# Shaping a nanobody against YgiN

A phenylalanine lay among the oily side chains of a pocket in the target, the quinol monooxygenase YgiN from Microbacteriaceae. The binder, a nanobody, reached toward it with its long CDR3 loop. All the structures here were predicted, and every verdict on binding was computed from them rather than measured.

Target sequence: MAHAAIVEFRLDPARLDEAESVFDEMLETTRAFEGCERLDWFVDRDDPACWTLYEEWSSWEAEQAYRDYRSSEGAVPALGALLAGPPRLVRLESVRR

Starting nanobody: EVQLVESGGGVVQPGRSLRLSCAASGFTISDYSMHWVRQAPGKGLEWIGNILISGSTNYNPSLKSLVTISRDDSTNTLYLQMNSLRAEDTAIYYCARWDGYPSGPDGYENASWGKGTLVTVSS

The two are predicted to dock like this:
């Protein structure tokens, strides 16, 4: 639970079908990545072009290895072409337990 | 090698207009969504807006009436037009290409950035 993250994307509203295909392929790799324990994909109910991923990782080291992968051989240039605004990565720690 | 070079900054009086340029090399700007971002002294990054591959633009709602983004595909150049400049518009202005999935704590580590151009608005 202490190794959770949210990733927020603003996408080109004219290319959401293309974005869906890119995410389907990209997230298959994410779900299979060592240490990925959960990956949920949400769409903002009020804005179909705003997508959110909720991730849970076995450790911060595993999460960091995934980010390093996406900065190198795991880059997804097709995603960059679909962004209509800055993406946001938030790493979460539990406030209460 | 991907390079972005901003220009057109300088000292301007309040109420004036200014157009910034971003010359791109190593890639074709019409193949990407291109963004303008600024950083005022002592503050974090503030997204200004973008231009999509289609040519459609999106703006930060707080800046929407003051800015216009355009590009010239034949010169591979991105522009930011700023009108009615105020002292609070003093900042370093950057153009950026987001390269996909964010990889760092502030979300900007996977972007290609220019060096920035300083705009100072003072009387």
């Amino acid at each position: 639970m202490a190794h959770a993250a949210i990733v927020e994307f603003r996408l080109d509203p004219a290319r959401l079908d293309e974005a869906e295909s890119v995410f389907d392929e990209m997230l298959e790799t994410t779900r299979a990545f060592e240490g990925c324990e959960r990956l949920d994909w949400f769409v903002d109910r009020d804005d179909p072009a705003c997508w959110t991923l909720y991730e849970e990782w076995s450790s911060w080291e595993a999460e960091q290895a995934y980010r390093d992968y996406r900065s190198s051989e795991g880059a997804v240039p097709a995603l960059g072409a679909l962004l209509a605004g800055p993406p946001r990565l938030v790493r979460l720690e539990s406030v209460r337990r | 090698e991907v390079q972005l070079v901003e220009s057109g900054g300088g000292v301007v009086q309040p109420g004036r207009s200014l157009r910034l340029s971003c010359a791109a090399s190593g890639f074709t700007i019409s193949d990407y969504s291109m963004h303008w971002v600024r950083q005022a002294p002592g503050k974090g990054l503030e997204w200004i807006g973008n231009i999509l591959i289609s040519g459609s633009t999106n703006y930060n709602p707080s800046l929407k009436s003051l800015v216009t983004i355009s590009r010239d595909d034949s010169t591979n150049t991105l522009y930011l037009q700023m009108n009615s400049l105020r002292a609070e518009d003093t900042a370093i202005y950057y153009c950026a290409r987001w390269d996909g999935y964010p990889s760092g704590p502030d979300g900007y580590e996977n972007a290609s950035w220019g060096k920035g151009t300083l705009v100072t608005v003072s009387s």

Numbering runs sequentially along each chain, not by an antibody scheme. The phenylalanine was target F9, met by binder Y101 and P102. Nearby, the target loop from L83 to P87 lay against binder S33, H35, W47, N50, L52 and W98.

## The A84 loop and the F9 pocket

The first step paired N50I with N110Q, and predicted affinity stayed about level. In CDR2, N50 had hydrogen-bonded to the backbone of target A84, and in CDR3, N110 had bonded to target S71. The replacements still touched those partners but made no such bonds, suggesting that neither bond was indispensable. The swaps were not kept.

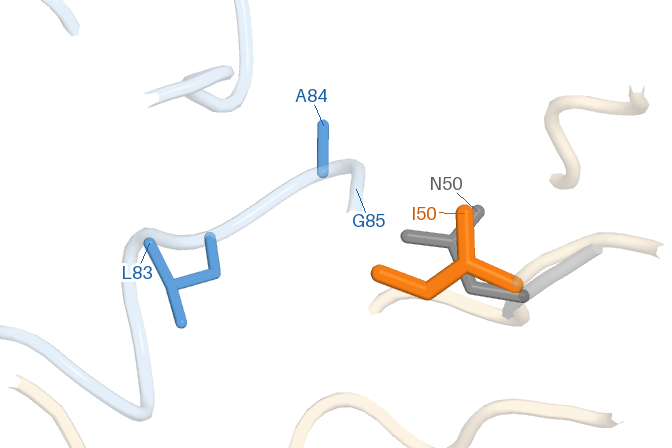
N50I beside target L83, A84 and G85, with the old side chain gray, the new one orange and target residues blue. The close-ups each come from a single predicted structure, whose polar contacts are dashed; the text counts only contacts that most of the models share.

Next came L52F in CDR2, which gave a better predicted binder. Like the leucine, the phenylalanine rested on target D12 and A84, and its broad ring may have covered them more snugly. Binder H35 gained contact with target A84 and binder W47 with target R10, although binder S33 and N50 lost their bonds to the backbone of target A81 and A84. This became the best design so far.

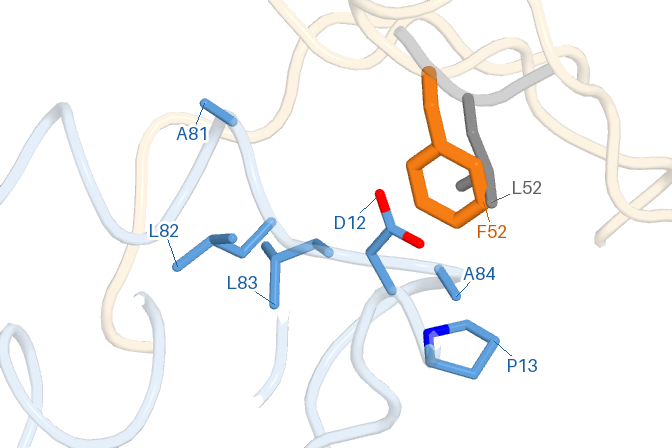
L52F with target D12, P13 and A81 through A84.

With Y101K and N110L, both in CDR3, predicted affinity fell. Y101 had nestled among target V7, F9, M26, L53, Y66, R70 and L79 and hydrogen-bonded to E55. The lysine found no lasting partner, L110 traded target S71 for a graze of P86, and the nanobody shifted. A charge probably suited this oily pocket badly, though the swaps were not separated.

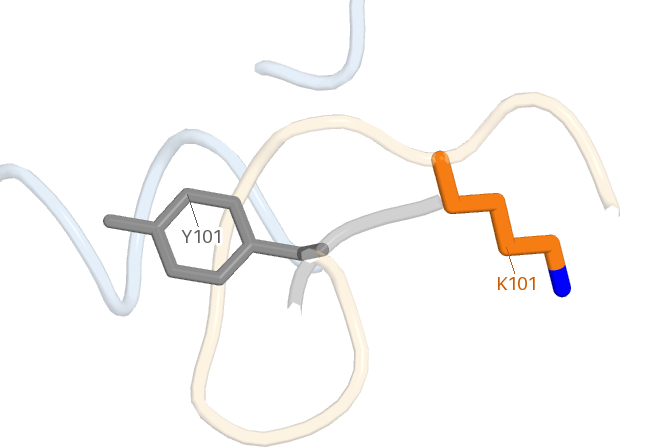
Y101K, with the old binder laid onto the new pose.

The combination of F52W and D99Y scored below the best design so far. W52 kept target D12 and A84, reached P13 and bonded to the L83 backbone, while position 99 in CDR3 only skimmed the target around V76, before and after. Binder N58 lost a bond to the target A84 backbone, but these mixed changes did not clearly explain the decline.

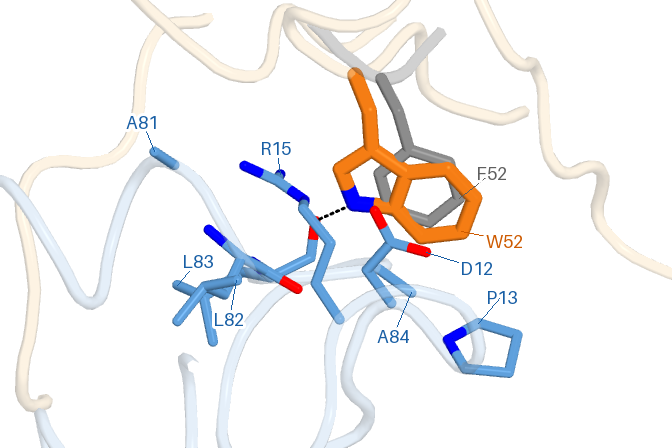
F52W near target D12, P13, L83 and A84.

N58W, alone in CDR2, made a poorer predicted binder. The asparagine's small amide had hydrogen-bonded to the backbone of target A84, whereas the tryptophan merely brushed target R10. The bulky ring apparently offered little in exchange.

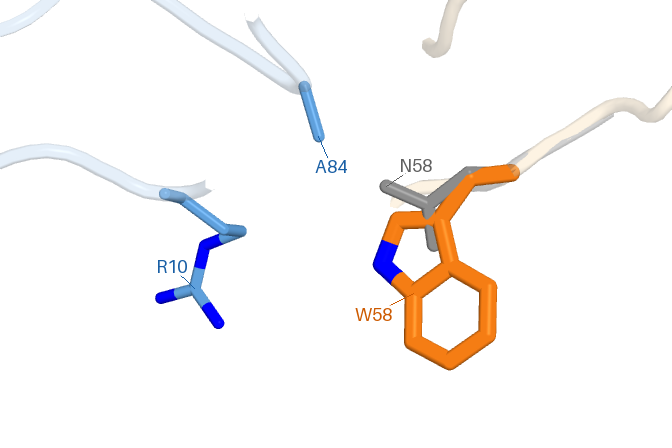
N58W with target R10 and A84.

Y101M left predicted affinity essentially unchanged. Methionine kept target F9, M26, Y66, R70 and L79 but gave up V7, L53 and the bond to E55. Binder S103 and N110 also lost their bonds to target S71. A flexible nonpolar chain thus seemed an adequate substitute for the ring, but the best design so far retained tyrosine.

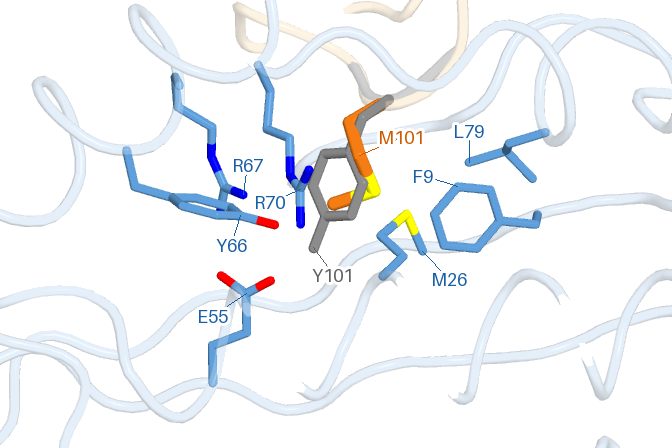
Y101M among target F9, M26, E55, Y66, R70 and L79.

After F52R, predicted affinity fell steeply. The ring had lain on target D12 and A84, but the arginine variant could not be placed reliably. Although an aspartate might seem to invite a positive partner, this patch probably favored a nonpolar face.

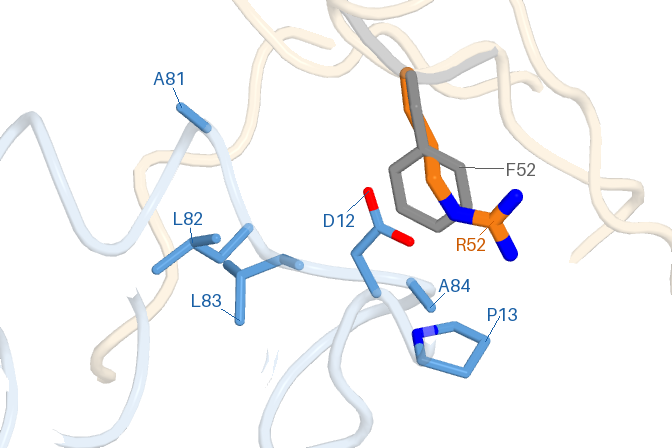
F52R laid onto the earlier design's pose, near target D12, P13 and A84.

## The rim from R70 to G80 and the adjoining loop

Two CDR3 swaps, W98F and G100N, together scored above the best design so far. Glycine, with no side chain, had made only glancing contact. N100 hydrogen-bonded to the backbone of target R70 and V76 and leaned on A75, a fitting role for an amide, which can both donate and accept such bonds. The smaller F98 kept target P86 but released L83 and P87.

Elsewhere, binder Y32 met target G80, and main-chain bonds joined binder S33 to target G80 and binder G107 to target P87. The nanobody may have seated more closely, though neither swap could be credited alone. Both were carried forward with F52.

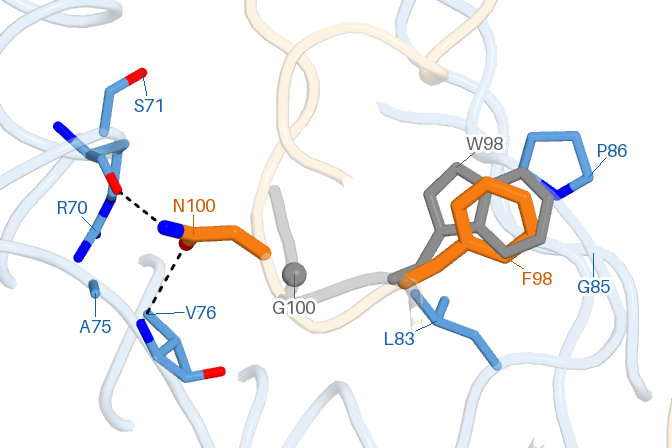
G100N and W98F with target R70, A75, V76, L83 and P86.

S33R with N58S produced a much poorer predicted binder. S33 in CDR1 had bonded to the backbone of target G80 and L83, and N58 to that of A84. The variant yielded no trustworthy arrangement to inspect. Arginine may have been too large for the serine's place, but that remained a guess.

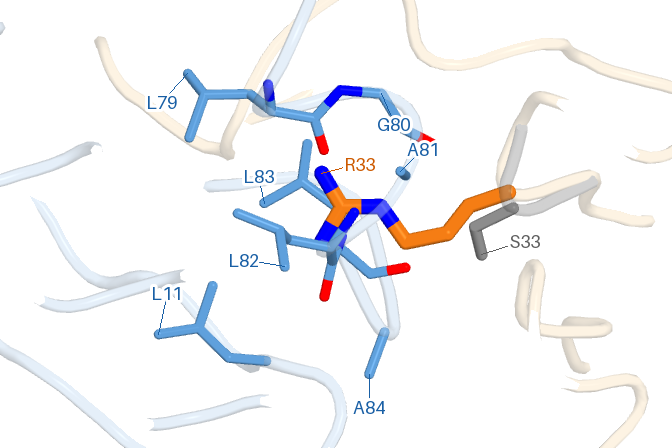
S33R laid onto the earlier design's pose, beside target L11 and L79 through A84.

F52L and N100G restored two starting residues, and predicted affinity dropped sharply. Leucine held target D12 and A84 but missed P13, which F52 had by then reached. Glycine could not replace the amide's bonds to target R70 and V76. The CDR1 contacts of Y32 and S33 with target G80, and of H35 with the L83 backbone, also disappeared. Since this variant was simply the start plus W98F, that swap seemed insufficient by itself.

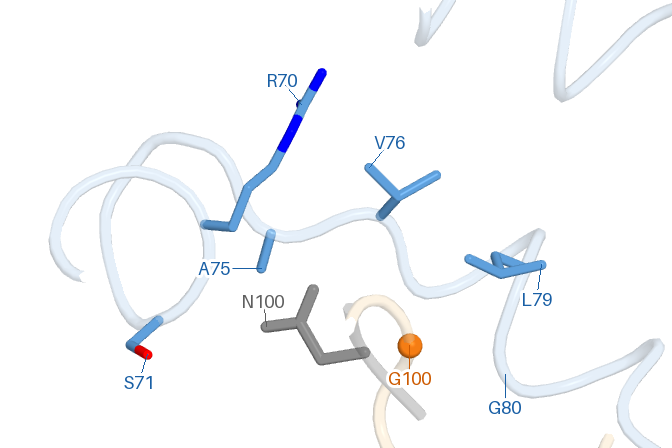
N100G with target R70, A75, V76 and G80.

Pairing N58L with Y101M scored far below the best design so far. Leucine lacked the amide that had bonded to target A84. Methionine sat against target F9, M26, R70 and L79, losing V7, L53, Y66 and E55, and the same CDR1 contacts went. Because Y101M had been neutral earlier, suspicion fell on N58L, although the surrounding design had changed since then.

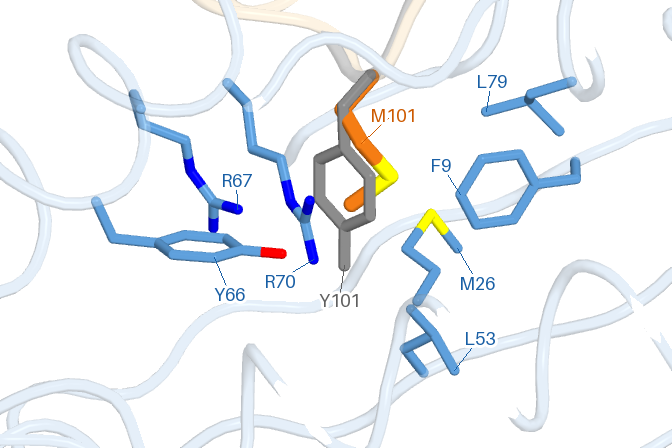
Y101M amid target F9, M26, L53, Y66, R70 and L79.

The neighboring CDR2 swaps F52H and I53W lowered predicted affinity greatly. F52 had covered target D12, P13 and A84, while I53 had rested against R15 and A81. No dependable pose emerged, so the more polar histidine, the bulkier tryptophan or both could have been responsible.

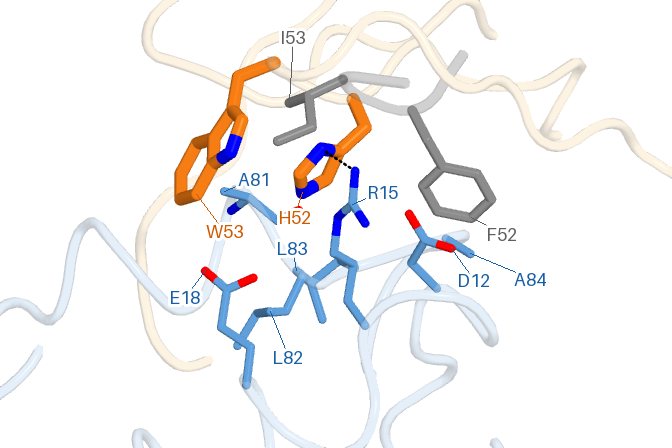
F52H and I53W with target D12, R15, A81 and A84.

A far poorer predicted binder came from F52A with Y101E. Alanine scarcely reached target D12, leaving the ring's patch uncovered. E101 formed a salt bridge with target R67 and a hydrogen bond with Y66, but it also brought a negative charge against F9 and M26 and close to E55. The CDR1 contacts were again lost. Charge burial, repulsion and lost packing plausibly outweighed the new bonds.

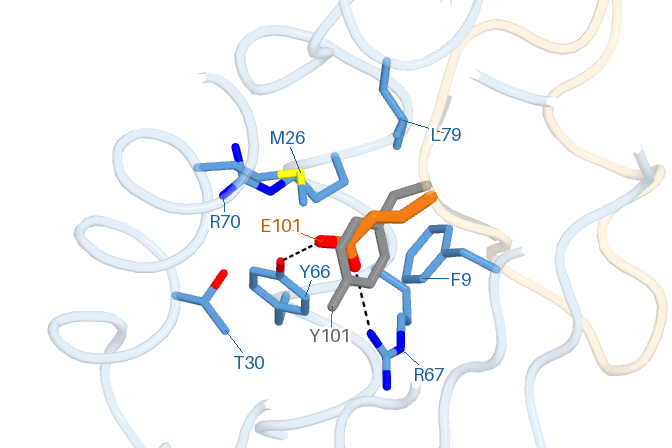
Y101E among target F9, M26, Y66, R67 and R70.

When N58S was combined with N100L, predicted affinity fell a long way. The shorter serine hardly touched target A84. Leucine, about the size of asparagine but nonpolar, lost the bonds to target R70 and V76 and found no stable contact, and CDR1 loosened as before. Both positions appeared to benefit from a polar group that could reach the backbone, though their shares of the loss were unknown.

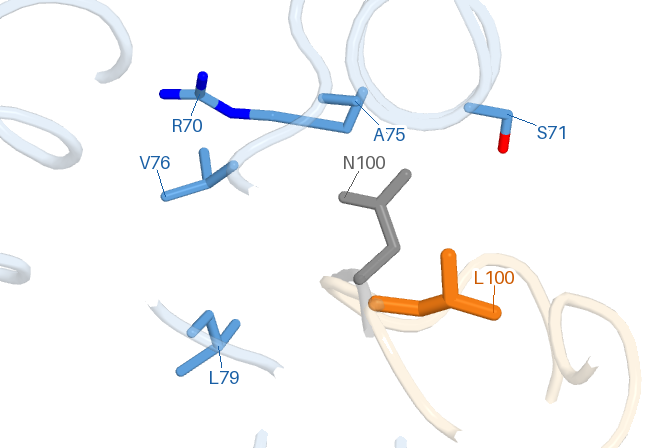
N100L beside target R70, A75, V76 and L79.

## S71, the pocket and the P86–P87 edge

N58S with N110S scored below the best design so far. Shortening the asparagines removed the bond from position 58 to target A84 and the bond from position 110 to target S71. Binder N50 gained a bond to the target L83 backbone, which apparently did not offset those losses and the recurring ones in CDR1.

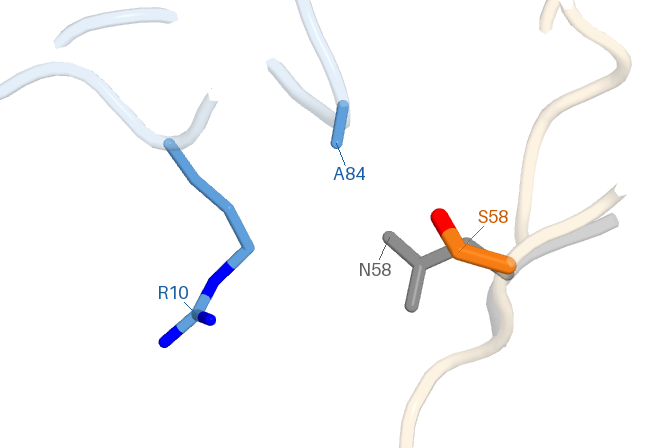
N58S near target R10 and A84.

On its own, N110R gave a poorer predicted binder. Arginine lay against target S71 without hydrogen-bonding to it. Glutamine had done likewise in the first step at no evident cost, so the missing bond was an incomplete explanation. Arginine's length or charge may have disturbed the seating, as CDR1 again lost contacts with target G80 and L83.

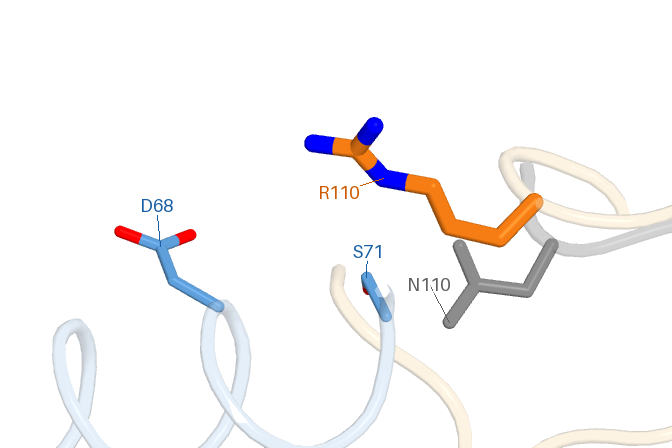
N110R with target D68 and S71.

Predicted affinity fell with Y101W. Tryptophan retained target V7, F9, M26, L53 and R70 but lost Y66 and the bond to E55. Binder Y32, H35 and N100 also lost contacts outside the pocket. Methionine had managed without E55, so the larger, rigid ring system was the likelier cause.

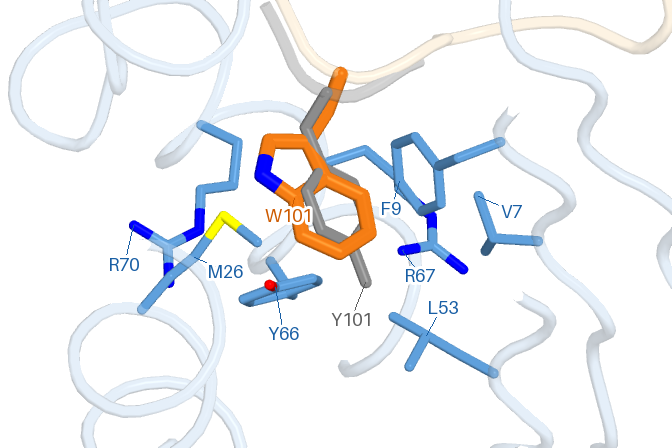
Y101W among target V7, F9, M26, L53, Y66 and R70.

Y101M joined with D106T, also in CDR3, and predicted affinity rose. Methionine settled against target F9, M26, R70 and L79, giving up the tyrosine's contacts with V7, L53, Y66 and E55. T106, like the aspartate, only grazed target P86 and P87. Binder N58 and P105 lost their bonds to the backbone of target A84 and L89, so the contacts did not explain the gain. Removing a charge near the prolines may have helped, but D106T was never tried alone. Both swaps were kept.

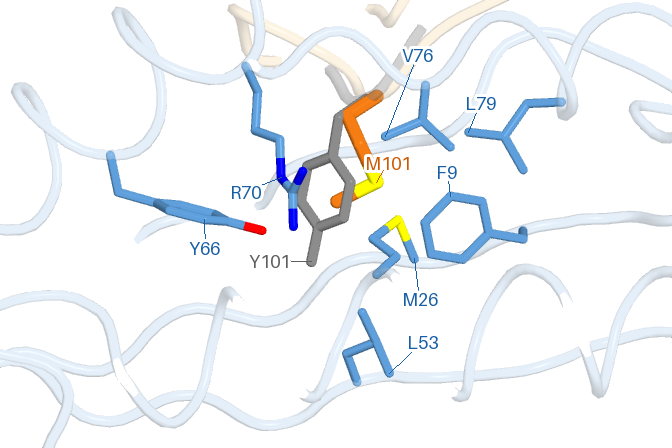
Y101M with target F9, M26, Y66, R70 and L79.

## The whole interface

That step gave the best design overall, a far better predicted binder than the start, carrying L52F, W98F, G100N, Y101M and D106T.

Final nanobody: EVQLVESGGGVVQPGRSLRLSCAASGFTISDYSMHWVRQAPGKGLEWIGNIFISGSTNYNPSLKSLVTISRDDSTNTLYLQMNSLRAEDTAIYYCARFDNMPSGPTGYENASWGKGTLVTVSS

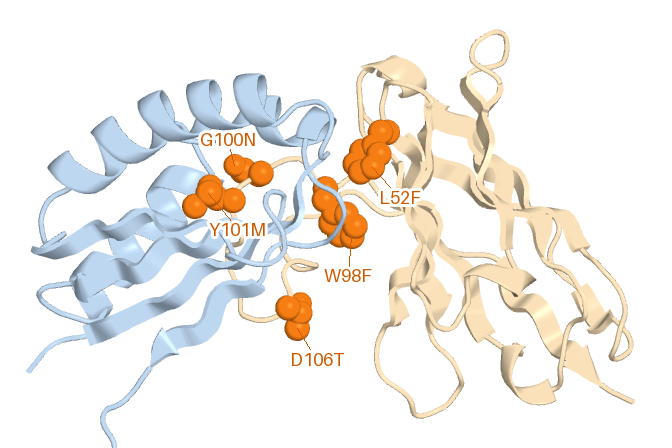
The final complex, with the target pale blue, the binder pale orange and side chains that differ from the start as orange spheres.

The predictions favored an uncharged, largely nonpolar side chain at binder position 101, in the target's F9 and M26 pocket: tyrosine or methionine, with methionine best when accompanied by T106. They favored phenylalanine at 52 over target D12, P13 and A84, and asparagine at 100, together with F98, to reach the backbone of target R70 and V76. Binder S33, H35 and W47 held the target's stretch from G80 to P86. Asparagine was also the safest choice at 58, where every variant that replaced it scored lower, even though its bond was absent at the end.

The predictions disfavored arginine at binder positions 52 and 110 and tryptophan at 58 and 101. Less certainly, because those swaps came in pairs, they also argued against a charge at 101, added bulk at 33 or 53, and removing the amide at 100.